Antibody variants against an ABC transporter substrate-binding protein

The target is a branched-chain amino acid ABC transporter substrate-binding protein from Eubacteriales.

Target sequence: MSVVDINKVDGIGISKDGNKLMLLITDHLDWTNEYEHIIHLQNKINAYINFLETEQYKEVYPNKQFEHYCIEIHFKYELSSNCLKFINVVNEQLKKNHITIETIVV

Starting antibody Fv, numbered sequentially along each chain: VH: QITLKESGPTLVKPTQTLTLTCTFSGFSDDTDYNLFSWIRQPPGKALEWLASIIRYFEIFNNPSLKSRLTVTKDTSKNQVVLTMTNMDPVDTATYYCARMLLRRGEDDGFDVWGQGTLVTVSS VL: DIQMTQSPSSLSTSVGDRVTITCRASQGISNYLAWYQQKPGKAPKLLIYAASKLQSGVASRFSGSGSGTDFTFTISSLQPEDVATYFCQQYYTVDMTFGQGTKLEIK

This is the structural model for those sequences.
Amino acid sequence: MSVVDINKVDGIGISKDGNKLMLLITDHLDWTNEYEHIIHLQNKINAYINFLETEQYKEVYPNKQFEHYCIEIHFKYELSSNCLKFINVVNEQLKKNHITIETIVV
Amino acid sequence: QITLKESGPTLVKPTQTLTLTCTFSGFSDDTDYNLFSWIRQPPGKALEWLASIIRYFEIFNNPSLKSRLTVTKDTSKNQVVLTMTNMDPVDTATYYCARMLLRRGEDDGFDVWGQGTLVTVSS
Amino acid sequence: DIQMTQSPSSLSTSVGDRVTITCRASQGISNYLAWYQQKPGKAPKLLIYAASKLQSGVASRFSGSGSGTDFTFTISSLQPEDVATYFCQQYYTVDMTFGQGTKLEIK
């Protein structure tokens, strides 16, 4: 599973303090095709937002309620400056939904 | 001296819950970005990836297996634990713990494996 | 999931011969492919990663090539200790899959 597969959640977990639902995106793409790469990220993030809004995580955690949600993106390659701008815009748009996006370069 | 070692029961009865522990040593989990995986092999058959854990994220083989599997990690004990419910004779296999070290640009394969533990499911 | 089709399923050849094993992925996996050797009663041993890169401590007679969907594993000159089953494995996606294996025997 990866950033190009919008039909799957790559990984799921609970934060150490128990208060956040954590969703993983694994992004294996380099930045040679930056525009298409950002489109893949946008589509994957939108699929995860729908996963959260329809509460599909209750299949894994049926007796849990969460106040906050985190989408953690693990990049194989250092983010381009345009990707950083994209992530910042999406993060601002999602604040009122209690969803944050965090990025890690592996 | 990078090692993984599986421990747990070698015989379980149908419907029981299997718990296997993988103990790792000789590397740091916090700085090396390790993907730990449980992989099984029925006698004379192919390897089957069951589930993985990276940091605190569980990754499952498929939806039908995720209701039976839980993978947890305790970094303070250097342990990764597989729990598998409702065991059946078809689950008889050698169970391996394996590690892939993720690095920028290129992934290594599973470069460290435990010796494996044969789990027999029999009435 | 991504299916890995390995060929041949078994192979019997002589010491000193060149051995070729192929692996095909059901969709593109770039170079995210590994080759393993497994001897009876032992855990798999990583030989090749990233389709073509030799793991540290592995003999230079082992090599790999390919990208995308078609991959080849080669032993340039078969040695007696190379009797084993060889598996390919994709790690392009998080739900990794293995080939069925190629059992290699001498003679």
């Amino acid at each position: 599973m990866s950033v190009v597969d919008i039909n799957k959640v790559d990984g799921i977990g609970i934060s150490k303090d128990g208060n956040k639902l954590m969703l993983l995106i694994t992004d294996h793409l380099d930045w040679t095709n930056e525009y298409e790469h950002i489109i893949h990220l946008q589509n994957k993030i939108n699929a995860y937002i729908n996963f959260l809004e329809t509460e599909q995580y209750k299949e894994v955690y049926p007796n849990k309620q969460f106040e906050h949600y985190c989408i953690e993106i693990h990049f194989k390659y250092e983010l381009s400056s345009n990707c950083l701008k994209f992530i910042n815009v999406v993060n601002e748009q999602l604040k009122k939904n209690h969803i944050t996006i965090e990025t890690i370069v592996v | 001296q990078i090692t993984l070692k599986e421990s747990g029961p070698t015989l379980v009865k149908p419907t029981q819950t299997l718990t296997l522990t993988c103990t790792f040593s000789g590397f740091s989990d916090d700085t090396d970005y390790n993907l730990f995986s449980w992989i099984r092999q029925p006698p004379g058959k192919a390897l089957e990836w069951l589930a993985s854990i990276i940091r605190y994220f569980e990754i499952f083989n498929n939806p039908s297996l995720k209701s039976r599997l839980t993978v947890t990690k305790d970094t303070s004990k250097n342990q990764v634990v597989l729990t598998m419910t409702n065991m059946d004779p078809v689950d008889t296999a050698t169970y391996y713990c394996a590690r892939m070290l993720l690095r920028r640009g290129e992934d290594d394969g599973f470069d460290v494996w435990g010796q494996g533990t044969l789990v027999t499911v029999s009435s | 999931d991504i299916q890995m089709t390995q060929s041949p399923s078994s192979l019997s050849t002589s010491v000193g011969d060149r051995v070729t094993i192929t692996c095909r992925a059901s969709q593109g996996i770039s170079n995210y492919l590994a080759w393993y050797q497994q001897k009876p009663g032992k855990a798999p041993k990583l030989l090749i990663y990233a389709a073509s890169k030799l793991q540290s401590g592995v003999a230079s007679r082992f090599s790999g090539s390919g990208s995308g969907t078609d991959f080849t594993f080669t032993i340039s000159s078969l040695q007696p200790e190379d009797v084993a089953t060889y598996f390919c494995q994709q790690y392009y996606t998080v739900d990794m899959t293995f080939g069925q294996g190629t059992k290699l025997e001498i003679k």

All structures and effects on binding here are computed rather than measured, and they may be mistaken.

1. What happens with heavy I59P in CDR-H2 and light V94L in CDR-L3? Prediction: the candidate ranks far worse, and the start remains the reference. Heavy I59 only grazes the target, while light V94 makes a backbone hydrogen bond with target M1 and rests against M1, D10 and T26. The candidate cannot be placed reliably. Proline may distort the backbone beside heavy E58, which pairs with target I12, but the larger leucine could also contribute.

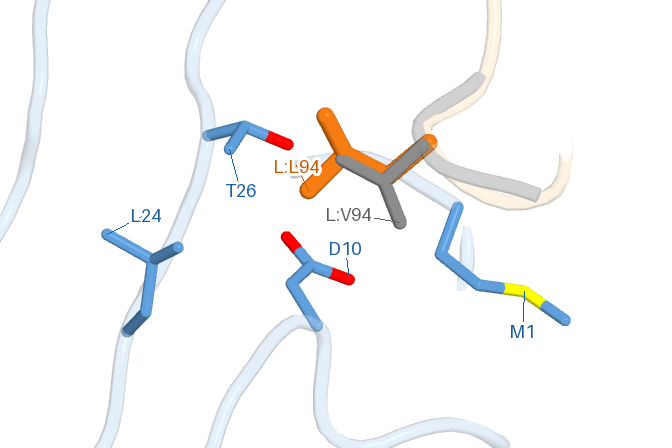
Light V94L laid onto the reference pose, with the old side chain gray, the new one orange and target M1, D10, L24 and T26 blue. In every panel, a dashed line is a polar contact in that particular model; only those that persist from model to model count as bonds in the text.

2. How do light Y32E in CDR-L1 and light D95V in CDR-L3 fare? Prediction: the ranking is about the same, and neither change is kept. Light 32 trades packing against target H28 for a salt bridge with target K76, and light 95 still touches target M1. Three backbone hydrogen bonds to the target disappear elsewhere, perhaps offsetting the new charge pair.

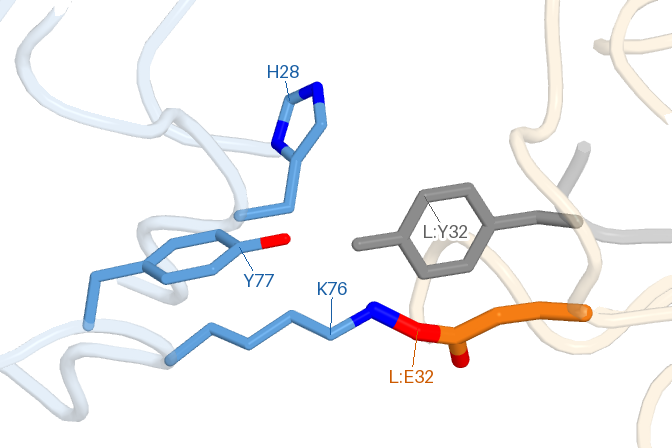
Light Y32E with target H28, K76 and Y77.

3. What about two changes in CDR-H3, heavy L102F and D108S? Prediction: this candidate ranks better and becomes the reference. The leucine only brushes target K76, whereas the phenylalanine lies against target M1, a suitable nonpolar partner. Heavy 108 has no lasting target contact before or after, and several hydrogen bonds rearrange elsewhere. Either the new packing or a shift in loop shape could explain the gain.

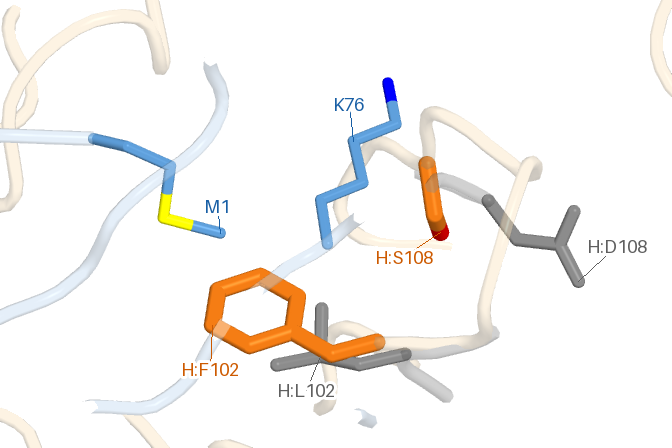
Heavy L102F and D108S with target M1 and K76.

4. Where do light Y92F and V94E, both in CDR-L3, leave the design? Prediction: it binds worse in the model, so the reference stands. Light 92 keeps its ring against target H28, but its backbone hydrogen bond with target M1 gives way to one with K76. Light E94 gains hydrogen bonds to target S2 and T26, yet puts a negative charge near target D10, where valine simply packs. Repulsion is a plausible cost.

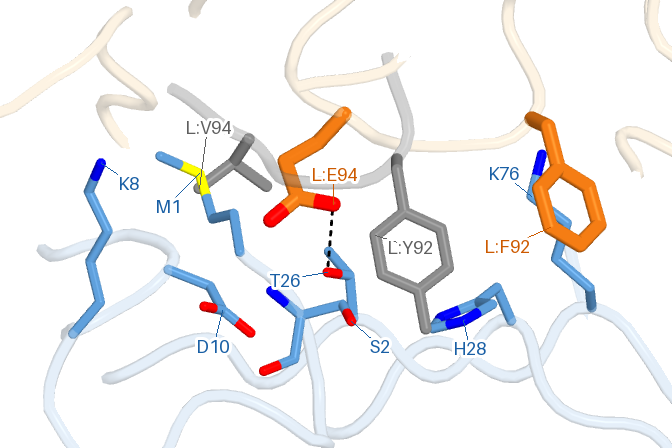
Light Y92F and V94E with target M1, S2, D10, T26, H28 and K76.

5. Suppose CDR-H2 takes heavy F57W and E58Y: what follows? Prediction: the pair ranks far worse and is dropped. Heavy F57 fits against a largely nonpolar patch on the target's strands, including I12, M22, L23 and L24, while heavy E58 bonds backbone to backbone with target I12. No dependable structure emerges for the candidate. Tryptophan may be too bulky here, though its effect cannot be separated from the tyrosine's.

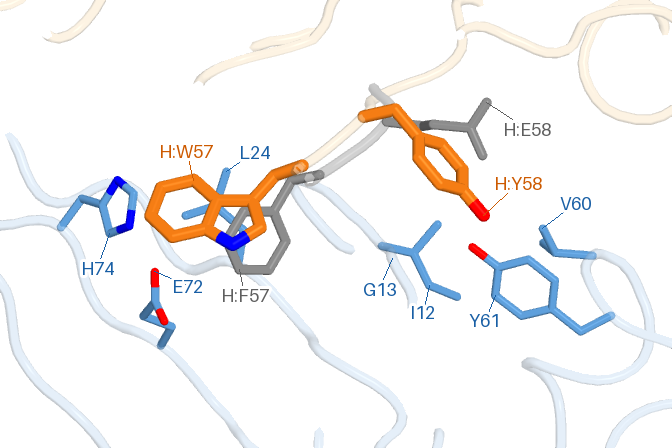
Heavy F57W and E58Y laid onto the reference pose, with target I12, L24, E72 and H74.

6. What comes of heavy F102L, restoring the CDR-H3 leucine, together with light M96F in CDR-L3? Prediction: the candidate is predicted to bind far better and is the new reference. Heavy 102 leaves target M1 and just reaches target V106, while light 96 has no steady target contact in either form. Elsewhere, heavy I59 now meets target L24, light T93 meets target H28, and light Y32 moves its hydrogen bond from target K76 to Y77. Light F96 may help position the loops from within the antibody, but the changed residues' own contacts do not explain the gain.

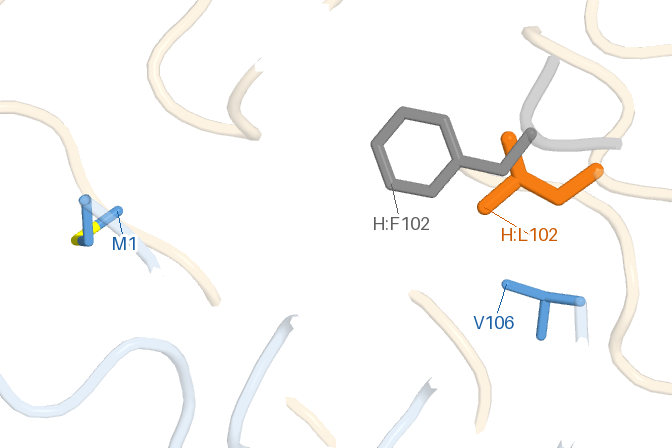
Heavy F102L with target M1 and V106.

7. How does the design respond to heavy F57Y in CDR-H2 and heavy R103L in CDR-H3? Prediction: it ranks far worse, leaving the reference in place. Tyrosine keeps most of the phenylalanine's packing and adds a hydrogen bond to target E72, but the contact of heavy I59 with target L24 is lost. Heavy 103 only skims target V106 either way. The hydroxyl may sit poorly in this mostly nonpolar patch, or the lost arginine may matter indirectly.

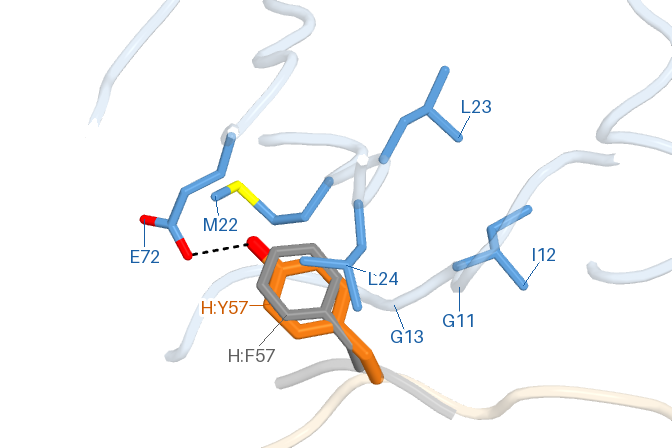
Heavy F57Y with target I12, M22, L23, L24 and E72.

8. What do heavy R55N and E58I do in CDR-H2? Prediction: far worse binding is expected, and both are discarded. In the reference, heavy R55 forms a salt bridge with target E72 and leans on target I104, while heavy E58 pairs with the backbone of target I12. The candidate's placement is uncertain. Short, neutral asparagine cannot supply that salt bridge, and isoleucine might disturb the backbone pairing.

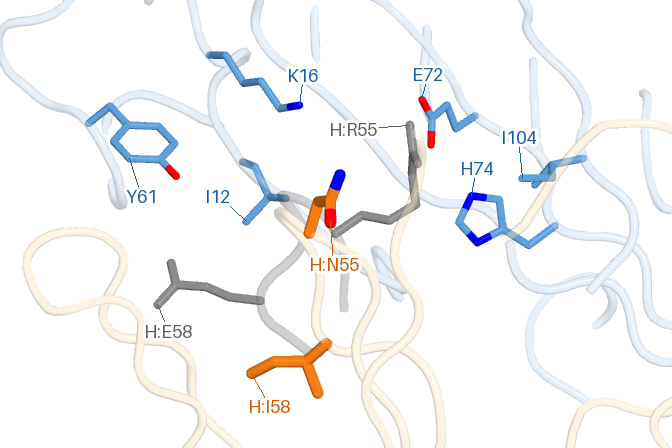
Heavy R55N and E58I with target I12, E72, H74 and I104.

9. And heavy F60L in CDR-H2 with light V94K in CDR-L3? Prediction: this pair ranks better, and both changes enter the reference. Heavy 60 still only grazes target M1, and light 94 still rests on target T26, while heavy I59 gains contact with M1. Lysine may suit the neighbourhood of acidic target D10, although no salt bridge appears, or the smaller leucine may let its loop settle.

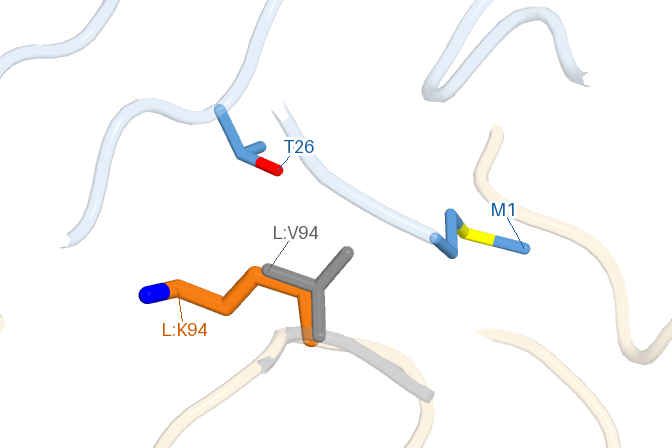
Light V94K with target M1 and T26.

10. What is the effect of heavy R104N in CDR-H3 and light D95Y in CDR-L3? Prediction: the candidate ranks worse and is set aside. Heavy 104 gives up its salt bridge with target E78 and its packing against V105. Light 95 stays against target M1 but no longer hydrogen-bonds to its backbone. Each change removes a polar interaction, so either could be responsible.

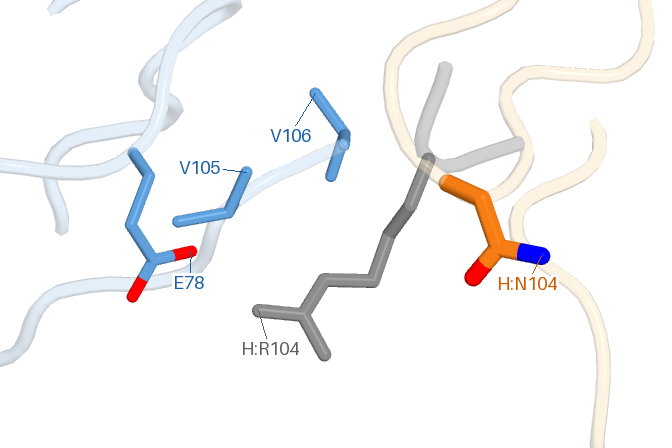
Heavy R104N with target E78, V105 and V106.

11. How does a candidate with heavy E58L in CDR-H2 and light D95F in CDR-L3 compare? Prediction: it is predicted to bind far worse, and the reference holds. Heavy 58 keeps its backbone bond with target I12, though neighbouring heavy I59 loses target M1 and D10. Light F95 packs against those same two residues but lacks the aspartate's hydrogen bond to M1. The ring may displace heavy I59, and removing two negative charges could also matter.

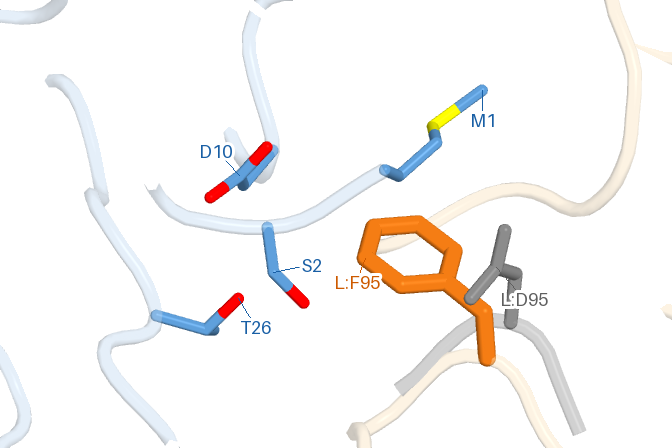
Light D95F with target M1, S2, D10 and T26.

12. What if tryptophan enters both CDR-H2 and CDR-L3, as heavy F57W and light D95W? Prediction: the ranking is far worse, and neither is carried forward. In the reference, these positions hold the target's nonpolar patch and its M1, respectively. With no trustworthy pose, the new contacts are unknown. Both candidates containing heavy W57 end this way, which suggests crowding, though each carries a second change.

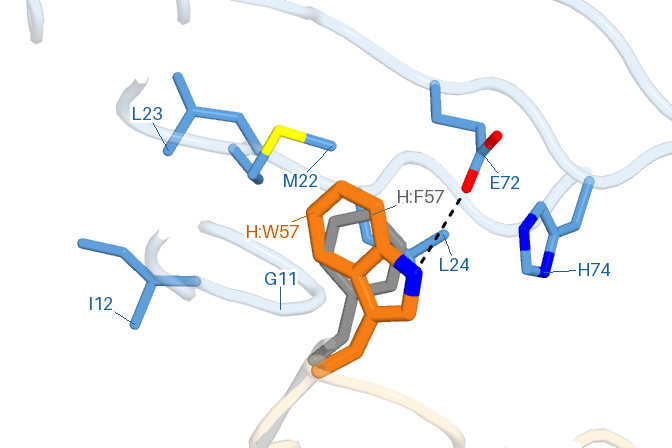
Heavy F57W laid onto the reference pose, with target I12, M22, L23, L24, E72 and H74.

13. Where do heavy F57L in CDR-H2 and heavy R104S in CDR-H3 land? Prediction: they come out about level with the reference, which is retained. Leucine preserves the packing against target I12, M22, L23, L24 and E72, so an aromatic ring seems optional. Serine loses the salt bridge with target E78. That bridge may therefore be dispensable, which points tentatively to light D95Y as the cost in candidate 10.

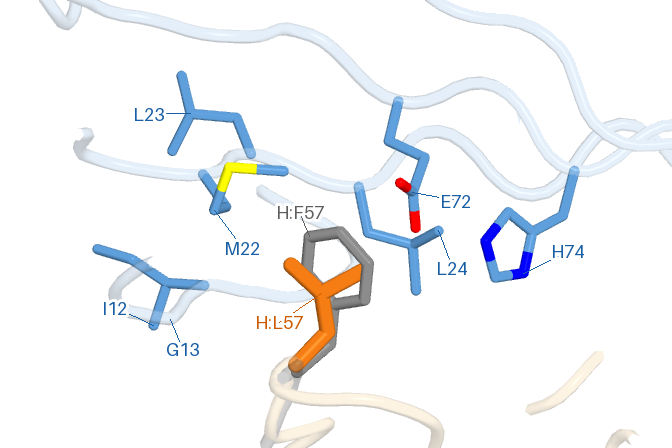
Heavy F57L with target I12, M22, L23, L24 and E72.

14. What results from light Y32L in CDR-L1 and light Y92H in CDR-L3? Prediction: the candidate ranks worse and is not adopted. Light Y32 lies along target K76 and hydrogen-bonds to Y77, whereas leucine hardly reaches K76. Light H92 keeps the packing against target H28 and adds a hydrogen bond, but light T93 loses its contact there. The new bond apparently does not repay those losses.

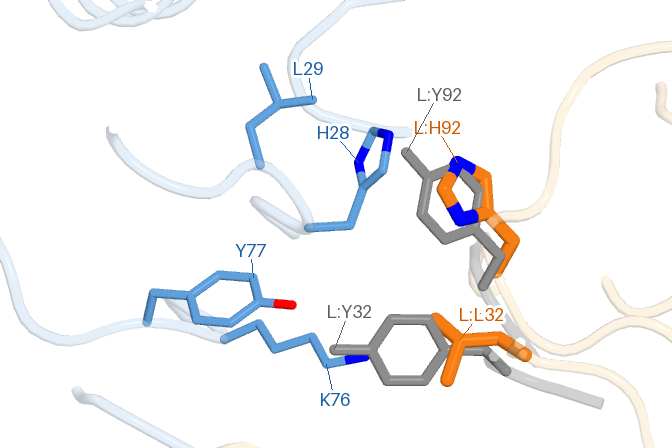
Light Y32L and Y92H with target H28, L29, K76 and Y77.

15. How do heavy D32S in CDR-H1 and light K94V in CDR-L3 perform? Prediction: modelled binding is worse, so the reference is unchanged. Heavy 32 makes no steady target contact in either form. Valine at light 94 keeps target T26 and adds M1, but heavy F57 loses target H74 and light T93 loses target H28. Alongside candidates 4 and 9, this suggests a preference for positive charge at light 94, though that position never changes alone.

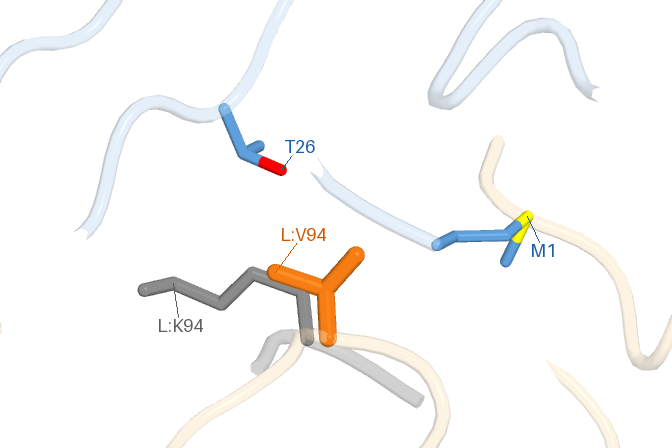
Light K94V with target M1 and T26.

The best design overall is candidate 9, which differs from the start by heavy F60L and D108S and light V94K and M96F. It ranks far better than the start, and its interface is predicted with confidence.

Final sequence: VH: QITLKESGPTLVKPTQTLTLTCTFSGFSDDTDYNLFSWIRQPPGKALEWLASIIRYFEILNNPSLKSRLTVTKDTSKNQVVLTMTNMDPVDTATYYCARMLLRRGEDSGFDVWGQGTLVTVSS VL: DIQMTQSPSSLSTSVGDRVTITCRASQGISNYLAWYQQKPGKAPKLLIYAASKLQSGVASRFSGSGSGTDFTFTISSLQPEDVATYFCQQYYTKDFTFGQGTKLEIK

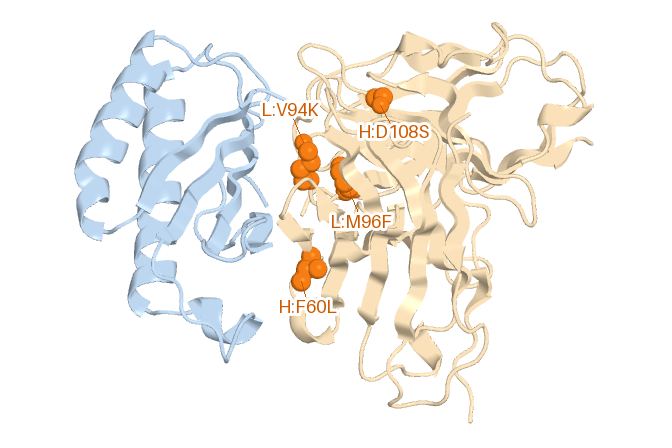
The whole final complex, with the target pale blue, the binder pale orange and the side chains that differ from the start as orange spheres.

What does this target want from a binder? The predictions favor a CDR-H2 fitted closely to the target's strands. Heavy 57 offers a moderately sized nonpolar side chain, phenylalanine or perhaps leucine, to target I12, M22, L23 and L24. Around it, heavy R55 pairs with target E72, heavy E58 bonds to the backbone of target I12, and heavy I59 covers target M1, D10 and L24. In CDR-H3, heavy D107 pairs with target K76, while the salt bridge from heavy R104 looks less essential.

On the light chain, the predictions favor Y32 against target K76 and Y77, Y92 against target H28, lysine at 94 by target T26, and a small residue at 95, such as aspartate, by target M1. Light F96 and heavy S108 and L60 accompany gains with little or no direct contact. Candidates rank worse when they carry tryptophan or tyrosine at heavy 57, large hydrophobic residues at heavy 58, proline at heavy 59, glutamate at light 94 or aromatic rings at light 95. These are the choices to avoid, with the caution that each is judged alongside a second change.